The target was the GemA protein from Hyphomicrobiales, with this sequence: MARPKTIIPISNKQIALLHVAKRELGLTEEDDRAILARYGGCESASDLEAFGFQNVMKYMTALGFRSNWTKRTFGARPAMATPAQVDLIRRLWRQFSGKDDAGDMELNKWLNRFHKVSALRFVNDRKAAKAISALKAMVARQVK

The starting design was a 63-residue minibinder: MSTKEQLYEIFLKAKKEVPADDESVKEFLKTDDGKEFKKLYRKLYSNQSDEDIKDMLINLLLQ

Computed backbone of the complex, before any changes:
């Protein structure tokens, strides 16, 4: 009863990212546990709350970690779409289009036409929210 | 009710009403609910600025 529960656990992909960060930073098991305890409030990656994930990853980034996912989602940039927003836009576009969109070719055409932005890299945080709302509606209209 | 559970309850309110953008979440965090959210969050997670909490909340609202 008094044992803590994970209310919103992180995904398996996020757990894998934490393992990659540990390996690439050369962290010991003791270091990894200390980081998770202090910044994640948990004993293991499988117990990490979504509330704490970005806090842990912020610290890993401060230690020098740079993931391929971070590079592909353009990293943290003031007033711009966050990596999570970029990732969600791509995921919703894949749901809507039914295809992989190499280099965001078709997605960028859609962004240009309806949001007046030449590429996903240039979408600011406000336009990202609008694009996400529009894409969710587009996916919902596909009767699935 | 635990700190995590209280935090989650406020998050649920935000999820219903707050768009996942910079301006909207900044404004939410100035409300009484938002101030309580930051207080609870800082009990659980060390060394978090208002900007850090805003970015985390934006990302969580996208889920």
């Amino acid at each position: 009863m008094a044992r803590p529960k994970t209310i919103i656990p992180i995904s398996n992909k996020q757990i894998a990212l934490l393992h990659v960060a540990k390996r690439e930073l050369g962290l010991t098991e003791e270091d990894d546990r200390a980081i998770l305890a202090r910044y994640g409030g948990c004993e293991s990656a499988s117990d990490l709350e979504a509330f704490g994930f970005q806090n842990v990853m912020k610290y890993m980034t401060a230690l020098g970690f740079r993931s391929n996912w971070t590079k592909r989602t353009f990293g943290a940039r003031p007033a711009m779409a966050t990596p999570a927003q970029v990732d969600l836009i791509r995921r919703l576009w894949r749901q809507f289009s039914g295809k992989d969109d190499a280099g965001d070719m078709e997605l960028n055409k859609w962004l240009n036409r309806f949001h007046k932005v030449s590429a996903l890299r240039f979408v600011n945080d406000r336009k990202a929210a609008k694009a996400i709302s529009a894409l969710k509606a587009m996916v919902a209209r596909q009767v699935k | 009710m635990s700190t995590k559970e209280q935090l989650y309850e406020i998050f649920l309110k935000a999820k219903k009403e707050v768009p996942a953008d910079d301006e909207s979440v900044k404004e939410f965090l100035k409300t009484d609910d938002g101030k309580e959210f930051k207080k609870l969050y800082r009990k659980l997670y060390s060394n978090q600025s208002d900007e850090d909490i805003k970015d985390m909340l934006i990302n969580l609202l996208l889920q």

Nothing was measured in a lab: structures and outcomes alike came from computational prediction.

The site centred on the target's Phe51, which was surrounded by the binder's Leu7 and Phe11 from helix 1, Phe37 and Tyr41 from helix 3, Tyr45 from the following loop, and Met56 and Leu60 from helix 4. Binder helix 1 also lay against the target's Ile7, Ile8 and Glu49, while helix 4 reached the target's Gln54, Lys58, Thr82, Ala84 and Gln85. Each mutant was built on the running best, initially the starting design, and compared with it.

The first mutant was Y45M, and its predicted binding worsened sharply. In the binder's loop, Tyr45 had rested against the target's Gly40, Phe51 and Gly52; with methionine there, the binder could not be placed reliably. Glycines leave the backbone exposed, and a flat ring probably covered that surface better than a flexible chain could.

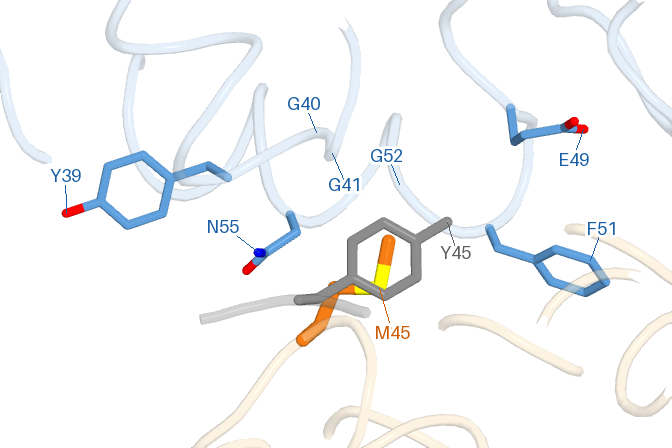
Y45M is shown with the old side chain in gray, the new one in orange and target residues, including Gly40, Phe51 and Gly52, in blue. Only one of the repeated predictions is pictured each time, with dashes for its possible hydrogen bonds; the text goes by what most predictions agree on, which may be fewer bonds.

L7K, in helix 1, was predicted to leave the binder holding the target far less tightly. Leu7 had touched the target's Phe51, and the lysine mutant yielded no trustworthy bound arrangement. The likely cost was bringing a charge into a nonpolar cluster.

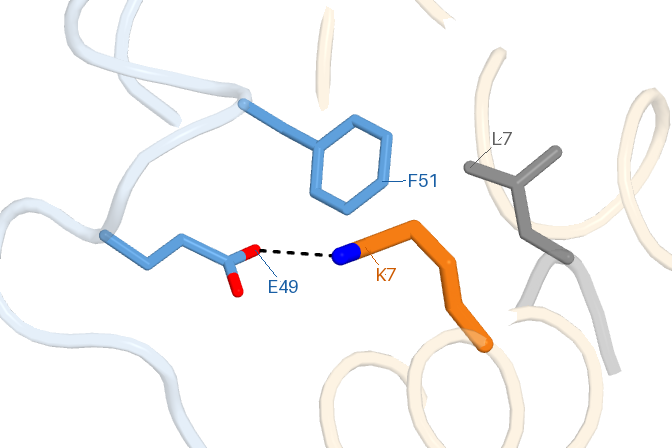
L7K is shown beside the target's Glu49 and Phe51.

The N59H mutant kept about the same predicted affinity. On helix 4, Asn59 had hydrogen-bonded to the target's Gln54 and Thr82 and touched Ala84. Histidine bonded to and leaned on Gln54 alone, apparently an even trade, and it was not adopted.

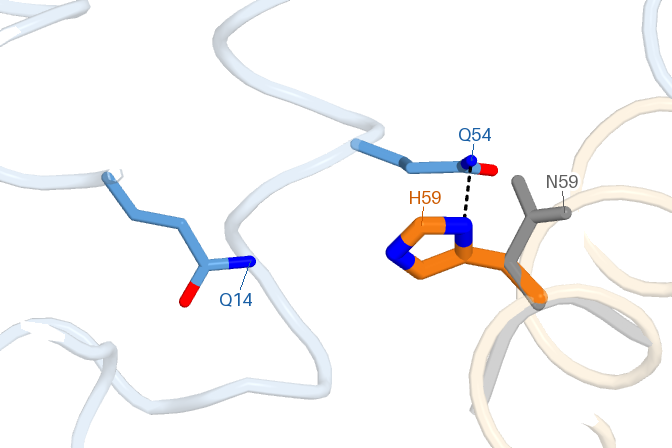
N59H is shown near the target's Gln14 and Gln54, with the old binder laid onto the new pose.

In a word, the prediction for D52W was worse. Asp52, on helix 4, had formed a salt bridge with the target's Lys58, and the tryptophan mutant had no dependable pose. A bulky, neutral ring cannot supply that charge pairing, which may account for the loss.

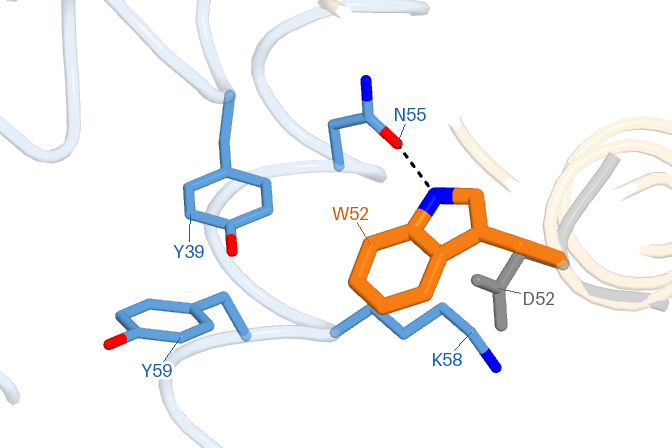
D52W appears with the target's Tyr39, Asn55, Lys58 and Tyr59.

Here is what S46P did to the binder: it raised the predicted affinity. Ser46, in the loop, had only grazed the target's Arg38, Tyr39 and Asn55, and proline made no lasting contact. Nearby, the target's Asn55 switched its hydrogen bond from the binder's Gln48 to Tyr41, so the benefit may have come indirectly, through the shape of the loop. This mutant became the running best.

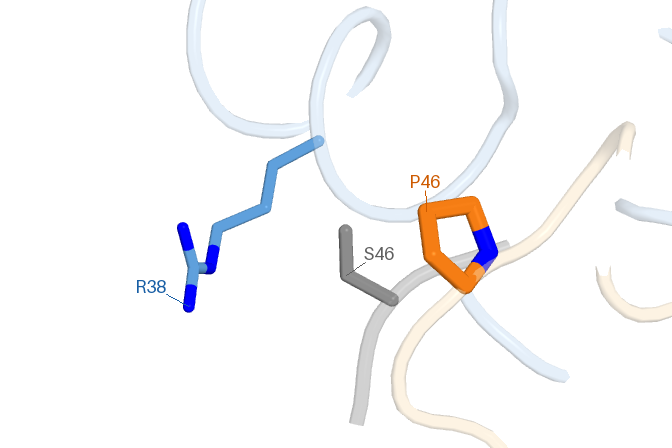
S46P is shown next to the target's Arg38.

Next came Y41F, in helix 3, and modelled binding worsened greatly. Tyr41 had lain against the target's Phe51 while hydrogen-bonding to that residue's backbone and to Asn55. Without the hydroxyl, no convincing complex emerged, suggesting that this version of the interface relied on those bonds.

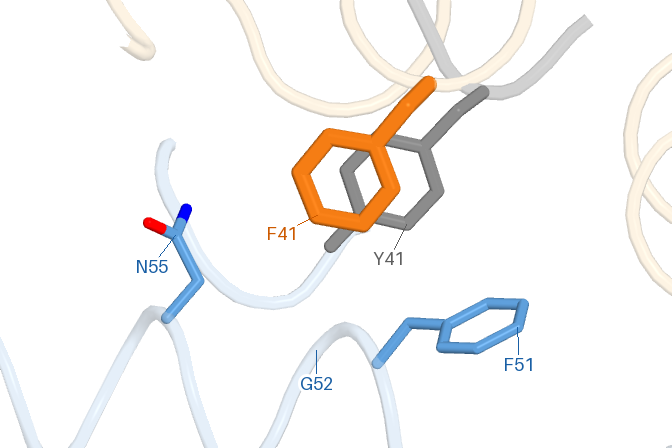
Y41F is drawn with the target's Phe51, Gly52 and Asn55.

By prediction, M56N left the binder attached much less tightly. Like the methionine before it on helix 4, Asn56 touched the target's Phe51, and it added a hydrogen bond to Asn55. However, the binder's Tyr41 lost its bond to the backbone of target Phe51. In this setting, the new polar contact apparently could not make up for a disturbed core.

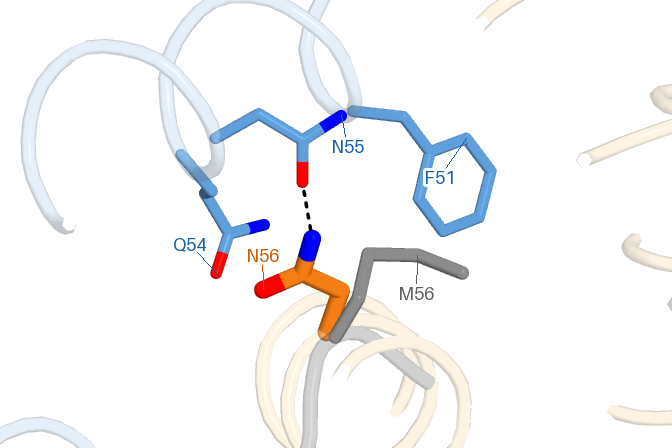
M56N is shown among the target's Phe51, Gln54 and Asn55.

The Y45F mutant lost predicted affinity. Phenylalanine preserved the loop's contacts with the target's Gly40, Phe51 and Gly52 and added Tyr39, but the binder's Phe11 came away from Phe51. The loss was smaller than with methionine, suggesting that the ring did part of tyrosine's job and the hydroxyl also mattered.

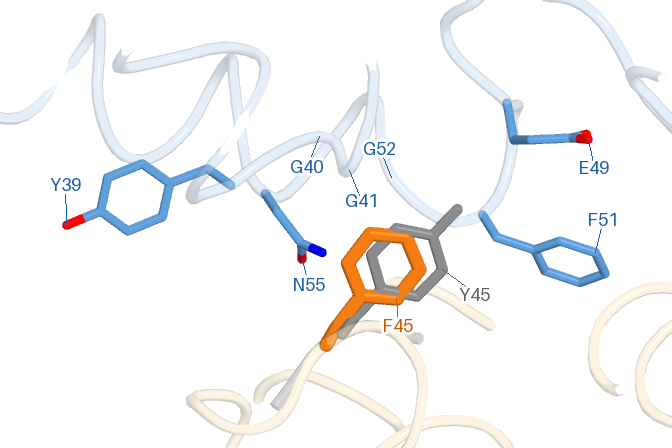
Y45F appears against target residues including Tyr39, Gly40, Phe51 and Gly52.

Summed up briefly, the computed outcome of L60Q was far worse. Glutamine retained the contacts that Leu60, on helix 4, had made with the target's Ala50 and Phe51, and it hydrogen-bonded to Gln54. Meanwhile, the binder's Asn59 lost its own bond to Gln54, and Tyr41 its bond to the target backbone. A polar amide probably suited this greasy patch poorly.

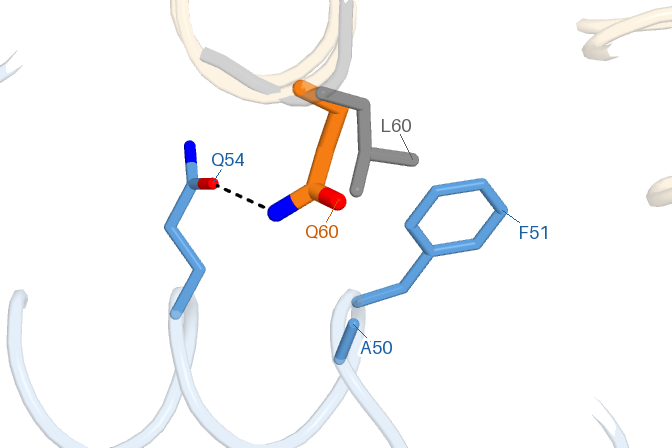
L60Q is drawn with the target's Ala50, Phe51 and Gln54.

As for L62R, it left the computed affinity about unchanged. Near the end of helix 4, Leu62 had rested on the target's Ala84 and Gln85, whereas arginine found no stable partner. Those peripheral contacts seemed to contribute little, and the running best kept its leucine.

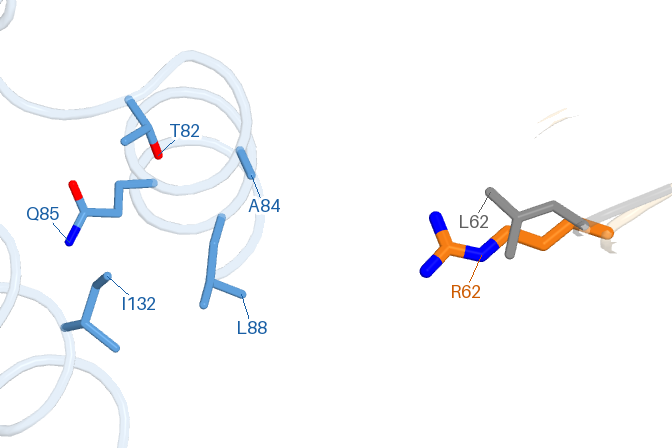
L62R is shown near target residues including Ala84, Gln85 and Leu88.

The next substitution was Q48H, and predicted binding worsened. In the binder's loop, Gln48 had touched the target's Asn55. Histidine kept that contact and added a hydrogen bond to it, while the binder's Tyr45 gained contact with the target's Gly41. These contacts did not explain the decline.

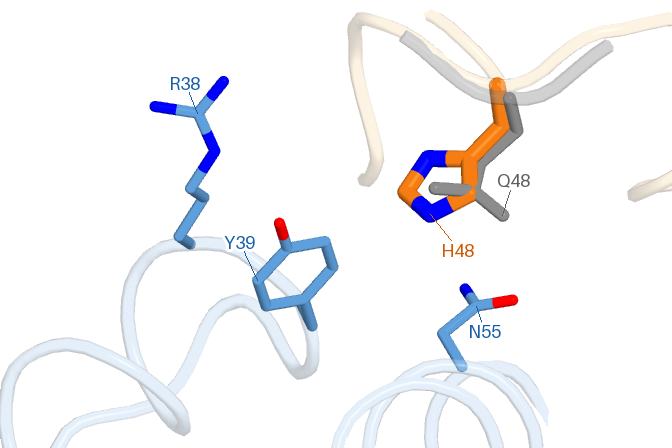
Q48H appears with the target's Arg38, Tyr39 and Asn55.

L12Y/M56N was predicted to leave the binder gripping the target more tightly. On helix 1, Leu12 had made no consistent contact, but Tyr12 reached the target's Thr6 and Ile8. Asn56 gave up methionine's contact with the target's Phe51, bonding instead to Asn55 and, through its own backbone, to Gln54. Elsewhere, binder Glu5 met target Ile7, binder Tyr8 met target Thr6, and binder Lys4 exchanged its salt bridge with Glu49 for a bond to the target's Gly41 backbone. The binder's Tyr41 again lost its bond to the target backbone.

Because M56N alone had been strongly unfavorable on the same background, Tyr12 evidently made the difference, perhaps by securing helix 1 along the target's N-terminal stretch. Whether Asn56 helped in its company remained unknown. Both substitutions were carried forward.

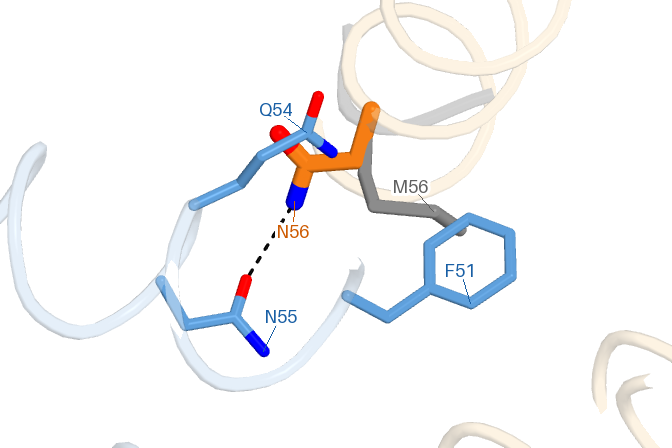
The M56N substitution of L12Y/M56N is shown with the target's Phe51, Gln54 and Asn55.

The E5I mutant suffered a large loss of predicted affinity. Glu5, on helix 1, had lain against the target's Ile7, and with isoleucine the binder's placement became uncertain. That contact offered no clear explanation, since isoleucine would ordinarily suit a nonpolar neighbor.

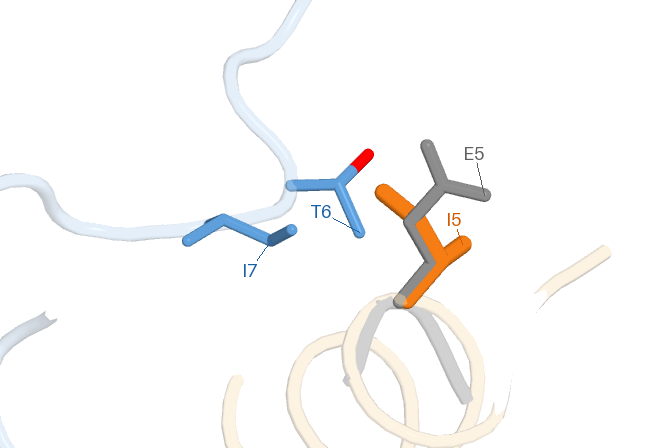
E5I is shown by the target's Thr6 and Ile7, with the mutant laid onto the earlier design's pose.

One word covered the prediction for L57W/L62Y, both in helix 4: worse. Leu57 had been in contact with the target's Phe51, which tryptophan only brushed. Tyr62 kept leucine's contact with the target's Ala84, exchanged Gln85 for Leu88 and Ile132, and bonded through its backbone to Arg91. The binder's Lys4 also regained its salt bridge with target Glu49. Looser central packing may have outweighed these gains, but neither substitution was tested alone.

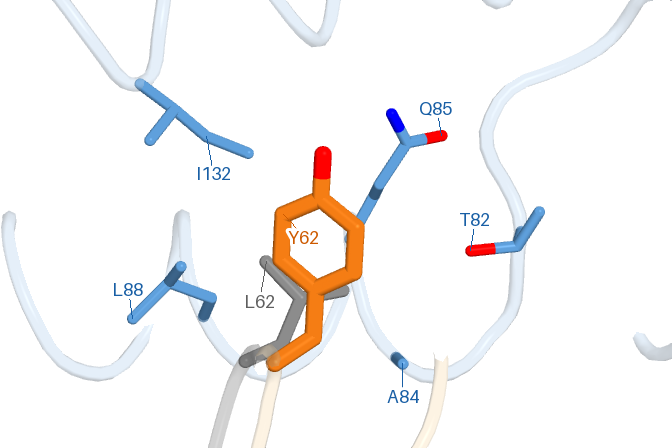
The L62Y substitution of L57W/L62Y is drawn with target residues including Ala84, Leu88 and Ile132.

Here is what Y8W/F37H did: it lowered the modelled affinity steeply. On helix 1, Tyr8 had spanned the target's Thr6, Ile7, Ile8, Glu49 and Phe51, hydrogen-bonding to Glu49 and the backbone of Ala50 and Phe51. Tryptophan kept much of the packing and the Glu49 bond, but lost Thr6 and the backbone bonds. On helix 3, His37 still touched the target's Phe51, though with a more polar ring than phenylalanine's. Either change, or both, could have been responsible.

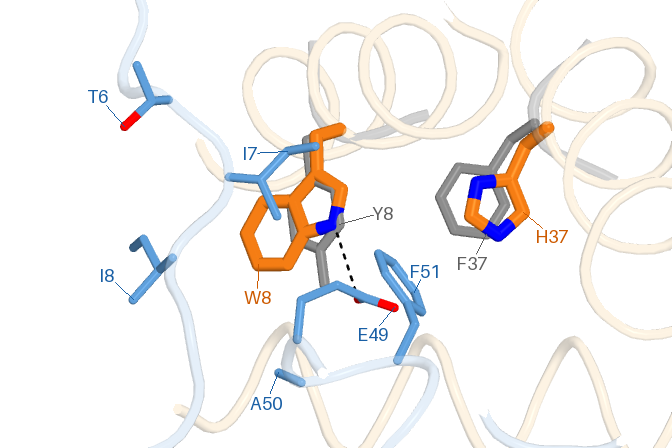
Y8W/F37H appears with the target's Thr6, Ile7, Ile8, Glu49, Ala50 and Phe51.

With the loop substitution P46Q, predicted binding improved. Pro46 had scarcely reached the target's Arg38, whereas Gln46 settled against it and formed a backbone-to-backbone hydrogen bond. The binder's Tyr45 lost a bond to the target's Gly52 backbone. Glutamine has the backbone NH that proline lacks and a longer side chain than serine, which may explain why it engaged Arg38 better than either. This mutant became the running best.

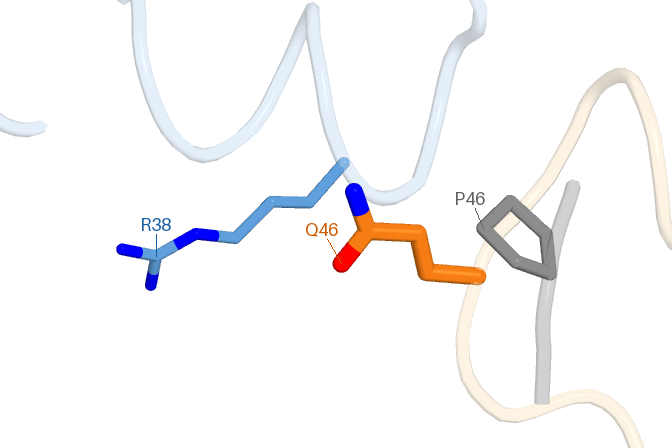
P46Q is shown alongside the target's Arg38.

Tried on this new background, Y41F was predicted to leave the binder holding on about as tightly. Phenylalanine kept tyrosine's packing against the target's Phe51 and Asn55 but lost the hydrogen bond to Asn55. The binder's Asn56 now touched Phe51 and bonded to its backbone, and Tyr45 recovered its bond to target Gly52. The hydroxyl that had mattered so much earlier seemed dispensable, perhaps because its backbone bond was already gone and its neighbors could compensate. Tyr41 stayed in the running best.

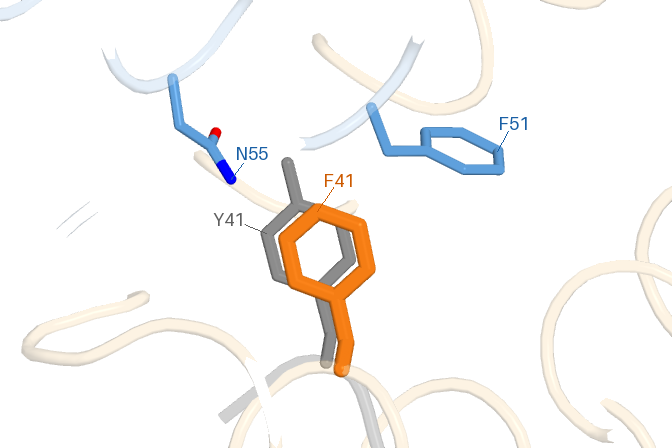
Y41F is drawn beside the target's Phe51 and Asn55.

The Y45H mutant lost a great deal of computed affinity. Histidine retained most of tyrosine's contacts from the loop, including a hydrogen bond to the target's Glu49, but no longer reached Gly41. On binder helix 1, Lys4 and Tyr8 lost bonds to the target backbone and Tyr8 left target Thr6, although Glu9 gained contact with target Lys5. The smaller ring may thus have unsettled the interface well beyond its own position.

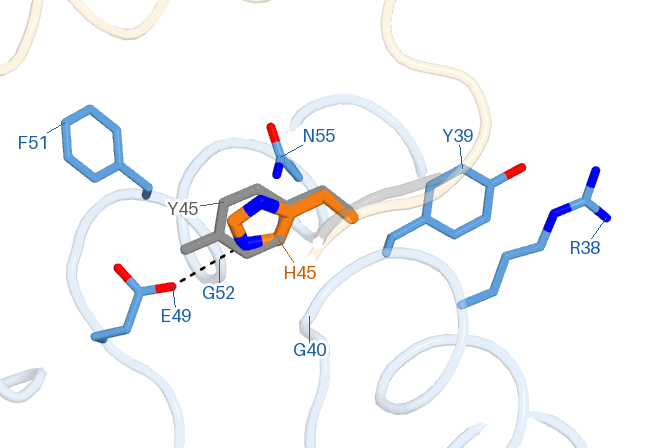
Y45H is shown among target residues including Gly40, Glu49, Phe51 and Gly52.

In a word, the predicted effect of I58V was neutral. Neither side chain at this helix 4 position made persistent contact with the target, which probably explained the indifference. The binder's neighboring Leu57 gained contact with the target's Phe51, but valine was not carried forward.

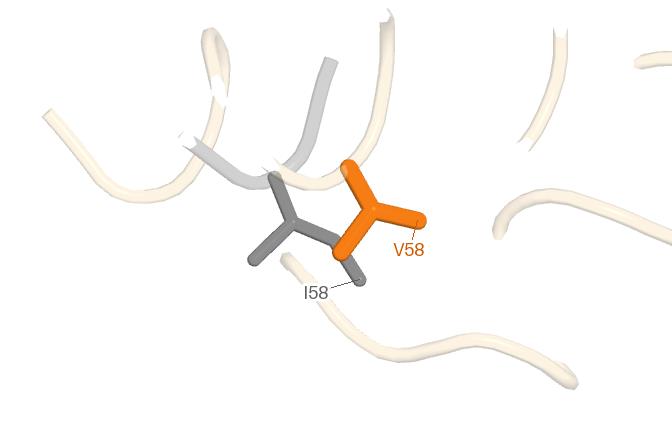
I58V is shown with no target residue close enough to be drawn.

The best design overall was therefore the P46Q mutant, which differed from the start by L12Y/S46Q/M56N. Its predicted binding was far better than the starting design's, and its interface was modelled with confidence. Its sequence was: MSTKEQLYEIFYKAKKEVPADDESVKEFLKTDDGKEFKKLYRKLYQNQSDEDIKDNLINLLLQ

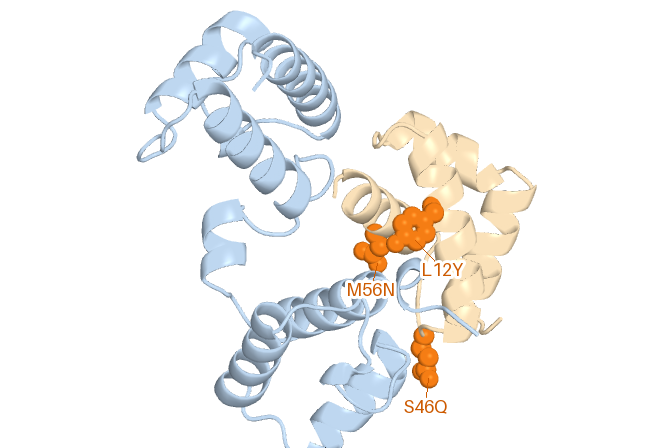
The whole final complex is shown with the target in pale blue, the binder in pale orange and the side chains of L12Y/S46Q/M56N as orange spheres.

Taken together, the predictions favored a binder that enclosed the target's Phe51 in nonpolar and aromatic side chains: Leu7, Tyr8, Phe11, Phe37, Tyr41, Tyr45 and Leu60. At binder position 45, over the target's glycines, tyrosine was preferred to phenylalanine and strongly preferred to methionine or histidine. At position 41, the need for a hydroxyl on the ring depended on the surrounding interface.

Around that core, the predictions favored a tyrosine at binder position 12, which in the final design lay against the target's Thr6 and Ile8 and bonded to the backbone of Lys5 and Thr6. Asparagine at binder position 56 was favorable only as part of that pair. They also favored glutamine at 46 against the target's Arg38, aspartate at 52 opposite the target's Lys58, and keeping the binder's Glu5 and Gln48. Binder positions 58, 59 and 62 accepted valine, histidine and arginine, respectively, without benefit.

The changes to avoid, by these predictions, were a charge at binder position 7, a polar amide at 60, and giving up central packing for contacts at the rim. An added hydrogen bond was no guarantee of tighter predicted binding, particularly when existing bonds near the target's Phe51 were lost in exchange.